# Mutations in a minibinder against a bacterial DUF5667 protein

The surface that the binder covers on this bacterial DUF5667 domain-containing protein runs along a helix of mixed hydrophobic and charged residues, ending in an aromatic cluster. It extends over the preceding loop and onto neighbouring helices. The binder is a helical minibinder of 94 residues.

Target sequence: MKKLLLLISFLALASSVRAEYVLPYPSFMPGNKLYRVTRIVDKLKNYWYFGSIAQAKYHLGLSDKYLVEAKTLFEYKQYLLAVDALGRSDDEFRKVPRNPAAAEKHIEVLTQLLSIVPDAFTWTPEKSEATRLPLKDLLEASIRLRQL

Starting binder sequence: SMKKRRDLLKELKKIIDEEPMPEEEREKYNKMYDLLKKQVDLKYKGRPTEEGVKKFADELDRLFDEVNKMASEEEQDKMFKKDEKPQIEILERL

In silico complex, binder last:
Amino acid sequence: MKKLLLLISFLALASSVRAEYVLPYPSFMPGNKLYRVTRIVDKLKNYWYFGSIAQAKYHLGLSDKYLVEAKTLFEYKQYLLAVDALGRSDDEFRKVPRNPAAAEKHIEVLTQLLSIVPDAFTWTPEKSEATRLPLKDLLEASIRLRQL
Amino acid sequence: SMKKRRDLLKELKKIIDEEPMPEEEREKYNKMYDLLKKQVDLKYKGRPTEEGVKKFADELDRLFDEVNKMASEEEQDKMFKKDEKPQIEILERL
């Protein structure tokens, strides 16, 4: 409902300009040895984004990247990795000033994920205690974070 | 701080040196390291411009694309098809 109203408003006013928030394409995923390298590189990039405006762009870019990683991992049913990536996306998004366009796109992705994940996931490794992840609750919390 | 940046560079170099990989692939990662080190050294001389940040990011993206083309589809599939190792590493961090 909220997204439909926002979309209708944009269409009514977008006679001269059409804008869509674009998420990056994922390249490396958690668990790949190259992923450790990308995380160090991203941390080093932080020192180049001097000032509050550049820092906001940097953290939003990371939130976008981690959301796309999480989406891919959810689609491949790698739920532990997906929840970890989603948590990193949430952490970066909390550092960003209000950005309605980004928030709307993130909510769109997270809502789509709600339709494909089970309510919860229990992962039982061979030699460890079972871990239960409330997938839909975590996605809904992530959506609520973006609605603030 | 400059210390944290240098510590991150040392950690990156350690990973590149210690991970088993073909020499050609390692050379690409070492080019990435050299670019990052050069950019850290350049920041020593003042604030980067928005254009400088973009050029730095674009060059890194090209290097990652080169390395990604070298990675086999099999290695990426191993990550998604390996049962526990990446998930155990995540669980240990959680």

All structures and binding outcomes here are computed predictions, with nothing measured. Each variant is made from the baseline, the best design so far, and compared with it. Mutations are always in the binder.

## Lys4Tyr

My read on Lys4Tyr is a large gain in predicted affinity. The starting design has no reliable placement on the target, whereas this variant settles into a defined one. The new tyrosine, in the binder's first helix, only grazes target Lys43 and Tyr47, so direct contact explains little. Removing a positive charge near target Lys43 may contribute. This variant becomes the baseline.

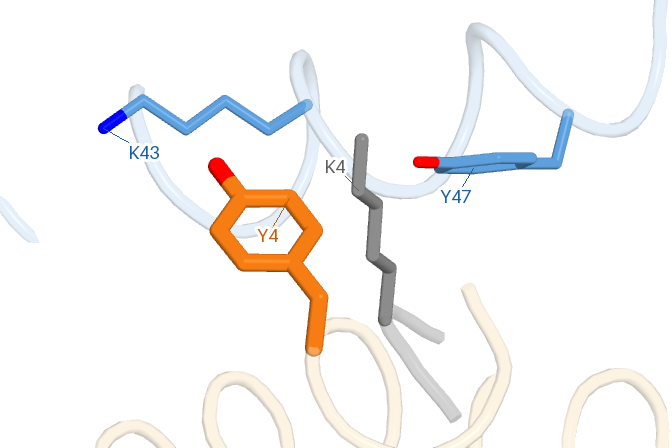
Lys4Tyr beside target Lys43 and Tyr47, with the old side chain in gray, the new one in orange and target residues in blue. The close-ups each come from a single predicted structure, whose polar contacts are dashed; the description keeps to bonds found in a majority of the models.

## Leu8Gly

It would seem that Leu8Gly leaves predicted affinity far lower. Leu8, one turn further along the first helix, rests against target Ile40, Lys43 and Leu44. With glycine, the binder can no longer be placed with confidence. Glycine probably both strips away hydrophobic packing and loosens the helix, and the baseline keeps its leucine.

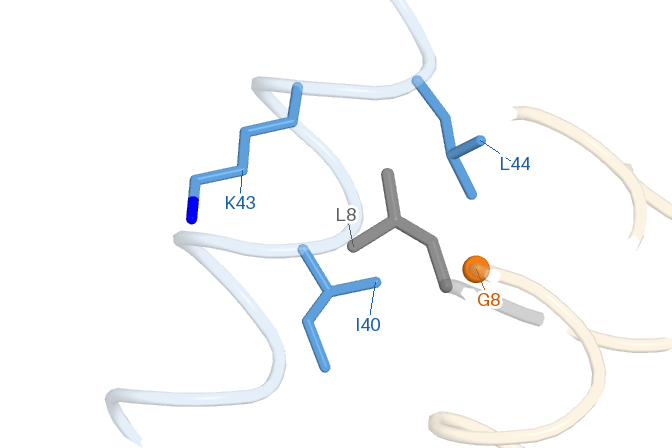
Leu8Gly, with the variant laid onto the earlier design's pose beside target Ile40, Lys43 and Leu44.

## Gln76Tyr

For the Gln76Tyr variant, modelled binding is stronger than the baseline's. The glutamine, in the fourth helix, has no consistent partner. Tyrosine lies against target Met29, Thr72 and Tyr76 and hydrogen-bonds to the backbone of target Ser27. A ring with a polar tip seems well suited to this patch, where hydrophobic surface adjoins accessible backbone. The mutation joins Lys4Tyr in the baseline.

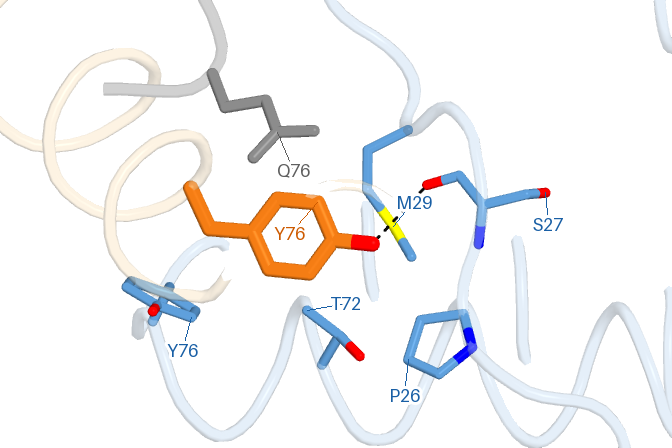
Gln76Tyr among target Pro26, Ser27, Met29, Thr72 and Tyr76.

## Tyr4Phe and Leu36Ile

The thing to know about Tyr4Phe with Leu36Ile is that the pair weakens the predicted interaction. Phe4 now sits against target Tyr47, and position 36, in the second helix, touches target Leu44 with either side chain. Further away, binder Tyr76 loses target Thr72 and binder Phe80 loses target Met29. The missing hydroxyl or isoleucine's poorer fit in a helix could be responsible, but the two cannot be separated. Neither is kept.

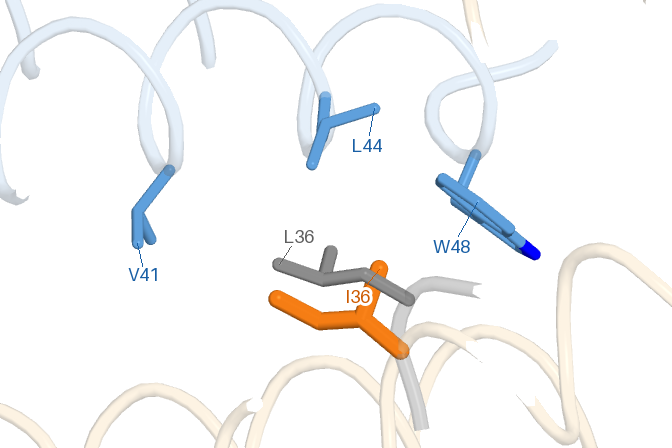
Leu36Ile with target Val41, Leu44 and Trp48.

## Arg5Phe and Ala57Tyr

If Arg5Phe and Ala57Tyr are made, the binder is expected to bind far worse. Phe5 retains the arginine's contacts from the first helix to target Leu44 and Tyr47 and adds Trp48. Tyr57, in the third helix, retains the alanine's contact with target Trp48 and adds Tyr49. These contacts do not explain the loss, though two more rings might crowd the aromatic cluster. The baseline stands.

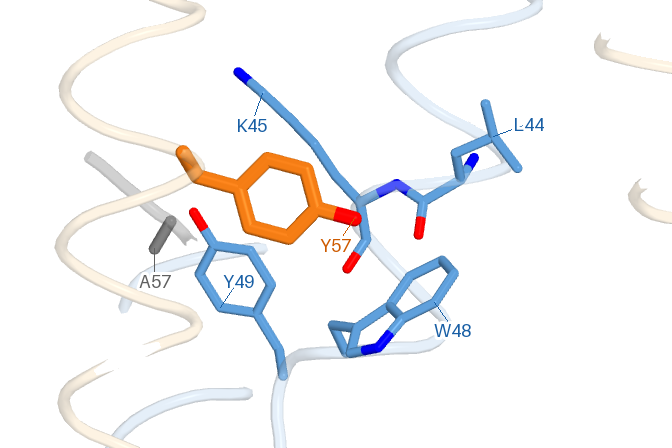
Ala57Tyr with target Leu44, Lys45, Trp48 and Tyr49.

## Pro48Ile

I read Pro48Ile as a loss in predicted affinity. Neither residue at this loop position holds a stable contact with the target, although distant binder Ile88 parts from target Leu80. Proline restricts the backbone, so it may help set the loop between the second and third helices. It stays in place.

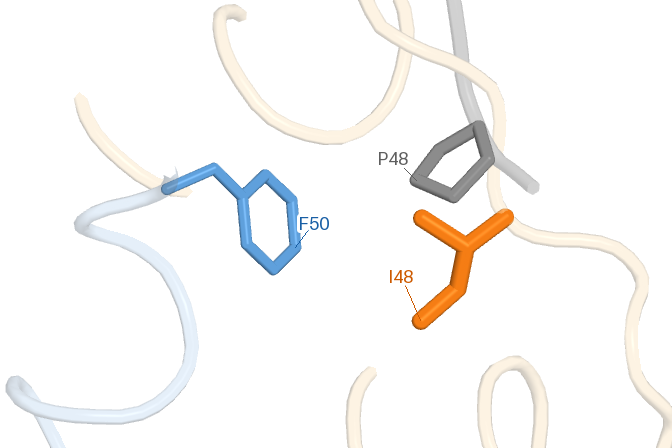
Pro48Ile near target Phe50, with the old binder laid onto the new pose.

## Phe64Gln

Phe64Gln appears to leave computed affinity about where it was. The phenylalanine, in the third helix, leans on target Thr38 and Val41, while glutamine instead hydrogen-bonds to target Asp42 and Lys45. This position can reach both hydrophobic and charged surface, and the polar bonds plausibly repay the lost packing. The baseline is unchanged.

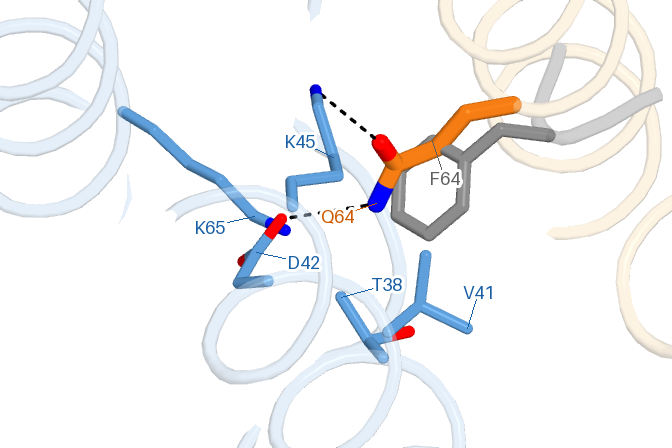
Phe64Gln with target Thr38, Val41, Asp42, Lys45 and Lys65.

## Val53Ala

The Val53Ala variant's predicted binding is on par with the baseline's. Val53, early in the third helix, touches target Trp48 and Phe50, and alanine keeps only Phe50. Binder Arg47 also comes against that ring, perhaps offsetting the smaller side chain. The mutation is not carried forward.

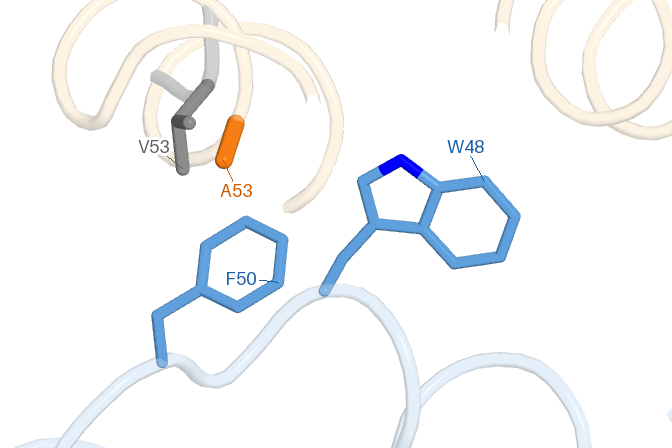
Val53Ala beside target Trp48 and Phe50.

## Glu19Gln and Phe64Glu

What matters about Glu19Gln with Phe64Glu is that together they greatly strengthen the modelled interaction. Gln19, in the loop after the first helix, keeps the contact with target Leu34 and adds Lys33. Glu64 trades packing against target Thr38 and Val41 for salt bridges to target Lys45 and Lys65, despite the like charge of target Asp42 nearby. Binder Asn68 also gains a hydrogen bond to target Ser27.

Since glutamine at 64 makes little difference, pairing a negative charge with the lysines is an attractive explanation, but neither mutation is tested alone. Both enter the baseline.

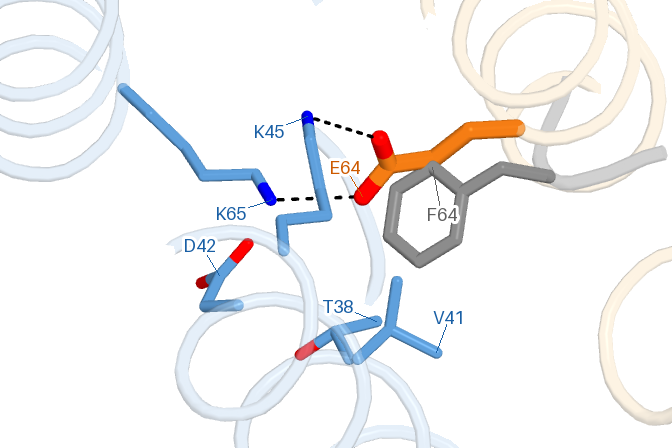
Phe64Glu with target Thr38, Val41, Asp42, Lys45 and Lys65.

## Gln19Asp and Val53Trp

With Gln19Asp and Val53Trp, the binder is predicted to bind far worse. The shorter Asp19 gives up target Leu34 and only brushes Lys33. Trp53 meets target Tyr49 and Phe50, where valine meets Trp48 and Phe50, and binder Leu12 loses target Ile40. Lost reach at 19, excess bulk at 53 or both could account for the drop. Neither mutation is retained.

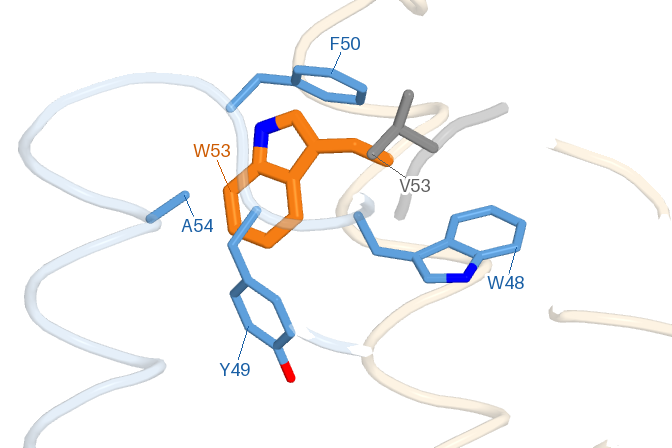
Val53Trp with target Trp48, Tyr49, Phe50 and Ala54.

## Glu89Phe

My read on Glu89Phe is a large loss in computed affinity. The glutamate, in the binder's C-terminal tail, has no regular partner, while phenylalanine finds target Leu81. However, binder Gln87 loses its contact with target Gln78 and its hydrogen bond to the backbone of target Tyr79. The ring may pull the tail out of a better arrangement. Glu89 stays.

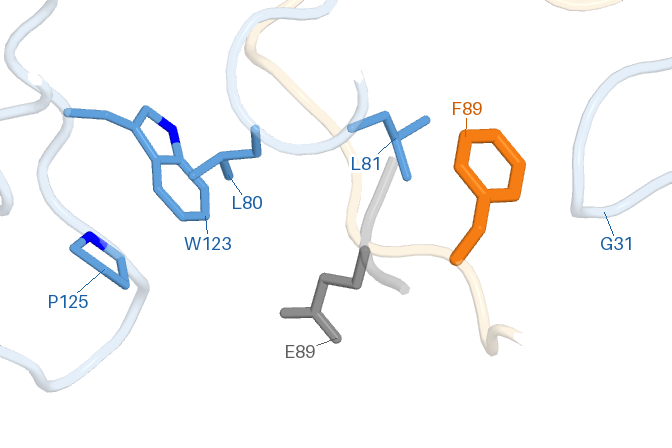
Glu89Phe with target Gly31, Leu80, Leu81, Trp123 and Pro125.

## Tyr76Glu and Phe80Tyr

It would seem that Tyr76Glu with Phe80Tyr, both in the fourth helix, leaves predicted affinity lower. Of the tyrosine's partners, Glu76 retains only target Met29. Tyr80 preserves the phenylalanine's packing against target Met29, Leu73, Tyr76 and Gln78, and adds hydrogen bonds with target Gln78 and the Pro30 backbone. The contacts point toward the lost ring at 76, without isolating it. The pair is set aside.

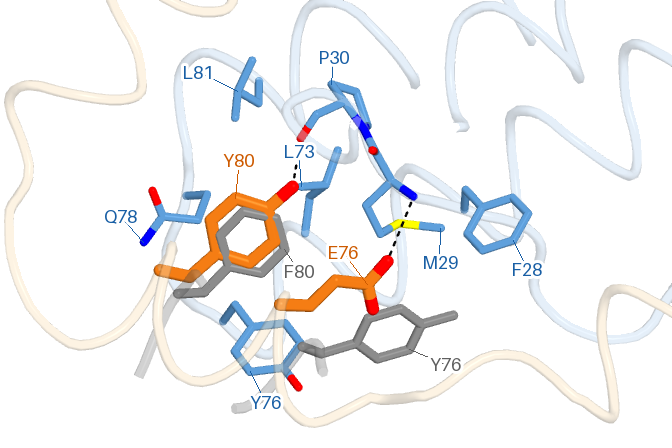
Phe80Tyr and Tyr76Glu with target Phe28, Met29, Pro30, Leu73, Tyr76, Gln78 and Leu81.

## Arg5Ile

In the Arg5Ile variant, modelled binding is far weaker than the baseline's. Arginine spans target Leu44 and Tyr47, but isoleucine reaches only Tyr47, and binder Leu12 slips off target Ile40. Arginine's long, flexible chain may provide a fit that a stiffer hydrophobic residue cannot, which would also agree with the variant containing Phe5. Arg5 remains.

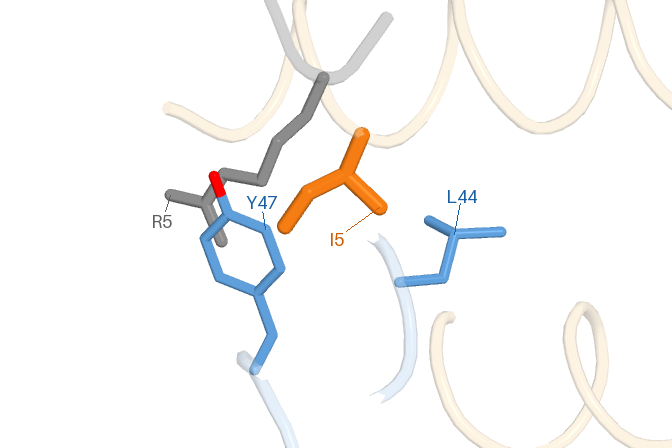
Arg5Ile beside target Leu44 and Tyr47.

## Ile15Tyr and Glu75Thr

The point about Ile15Tyr with Glu75Thr is that they sharply weaken the predicted interaction. Tyr15, in the first helix, touches target Arg36 and Val37 just as isoleucine does. Thr75, in the fourth, scarcely reaches target Asn32, to which glutamate hydrogen-bonds. Either the added bulk or the missing bond might be costly, and both mutations are dropped.

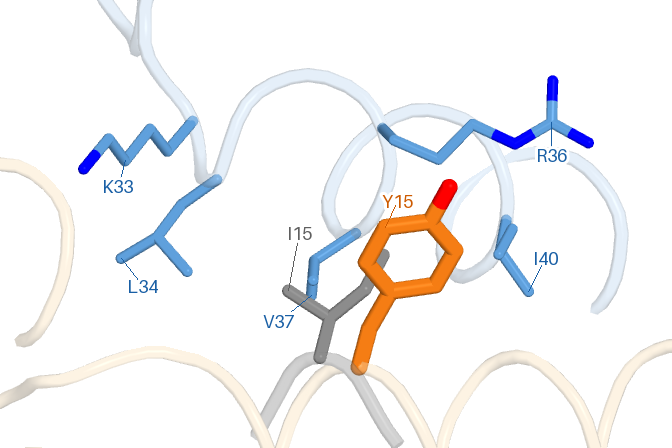
Ile15Tyr with target Lys33, Leu34, Arg36, Val37 and Ile40.

## Glu25Met

If Glu25Met is made, the binder is expected to bind about equally well. The glutamate, in the second helix, makes no lasting contact, while methionine settles against target Phe28. Meanwhile, binder Met70 loses that ring and binder Glu64 loses its salt bridge to target Lys45, so gains and losses may cancel. The baseline keeps Glu25.

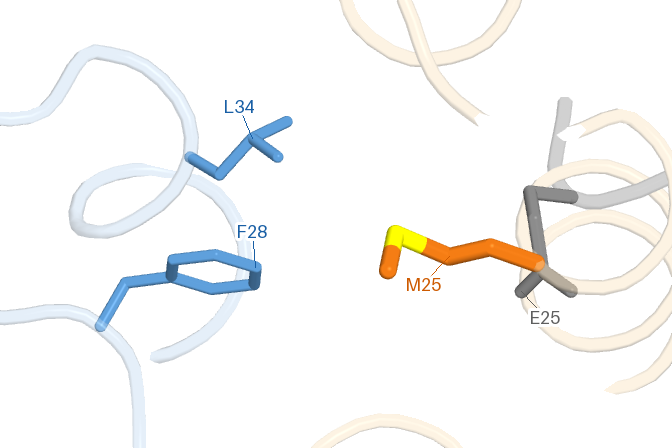
Glu25Met near target Phe28 and Leu34.

## Val53Gly

I read Val53Gly as a loss in modelled affinity. Glycine only skims target Trp48 and Phe50, both of which valine packs against. Given that alanine is tolerated on an earlier baseline, this position seems to need at least a small side chain, for packing, helix stability or both. Valine is retained.

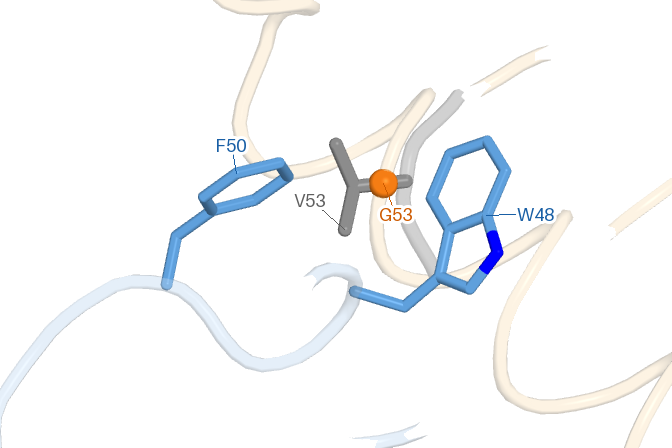
Val53Gly beside target Trp48 and Phe50.

## Leu94Lys

Leu94Lys appears to leave predicted affinity far lower. Neither side chain at the binder's last position engages the target consistently. Contacts shift elsewhere, with binder Ala71 leaving target Ser27 and Phe28 and binder Asp58 gaining a salt bridge to target Lys57, but they do not explain so large a loss. Leu94 stays.

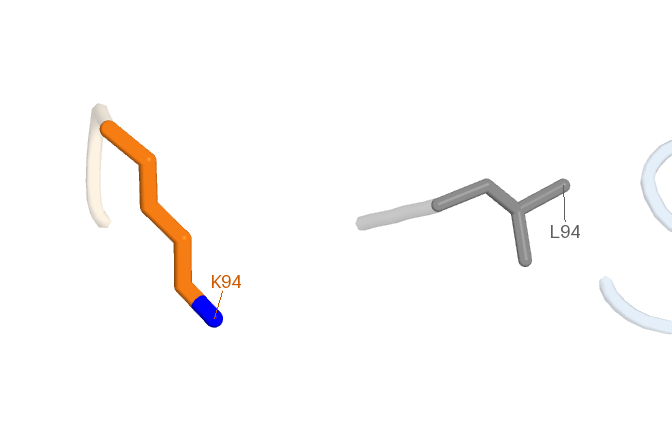
Leu94Lys, with the old binder laid onto the new pose and no target residue close enough to be drawn.

## Tyr76Lys

For the Tyr76Lys variant, computed binding is weaker than the baseline's. Lysine lies along target Ser27 and Phe28 and hydrogen-bonds with the backbone at target Pro26 and Met29. It gives up the ring's packing against target Met29, Thr72 and Tyr76, and binder Glu75 loses its bond to target Asn32. As with glutamine and glutamate, a flexible polar chain seems a poor substitute for a ring bridging the target's loop and helix. Tyrosine is kept.

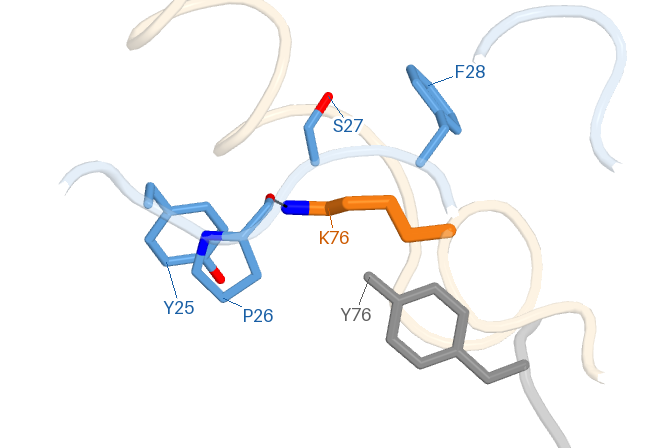
Tyr76Lys with target Tyr25, Pro26, Ser27 and Phe28, the old binder laid onto the new pose.

## Lys4Tyr, Glu19Gln, Phe64Glu and Gln76Tyr together

The best design overall carries these four mutations. It is predicted to bind far better than the start, with a confidently modelled interface.

Final binder sequence: SMKYRRDLLKELKKIIDEQPMPEEEREKYNKMYDLLKKQVDLKYKGRPTEEGVKKFADELDRLEDEVNKMASEEEYDKMFKKDEKPQIEILERL

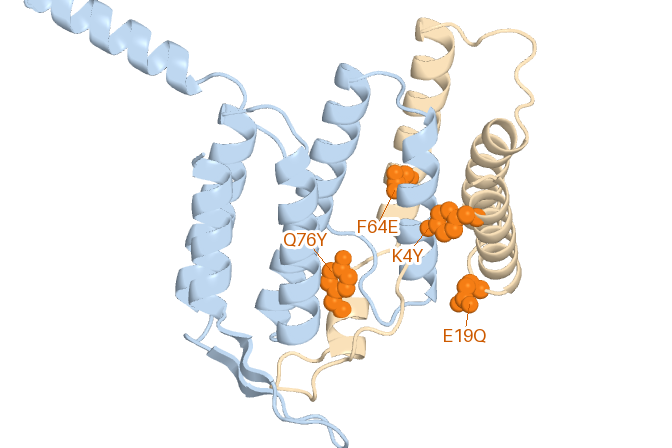
The whole final complex, with the target in pale blue, the binder in pale orange and side chains that differ from the start as orange spheres.

## What this target wants from a binder

Along the target helix from Val37 to Leu44, the predictions favor aliphatic packing, supplied by binder Leu8 together with Leu12, Ile15 and Leu36. Nearby, they prefer tyrosine to lysine at binder position 4 and a long arginine at 5. Against target Trp48 and Phe50, valine or alanine is enough at binder position 53.

They also favor binder Gln19 and Glu64 as a pair, the first lying against target Lys33 and Leu34 and the second bridging target Lys45 and Lys65. Around target Met29, aromatic rings at binder positions 76 and 80 carry the interface, with tyrosine the best residue tried at 76.

The predictions argue against glycine at helical contacts and, less certainly because those mutations come in pairs, against new bulky rings at binder positions 5, 15, 53 and 57. They also favor leaving binder Pro48, Glu89 and Leu94 alone: the replacement tried at each lowers predicted affinity, even though none of the three has a steady partner on the target.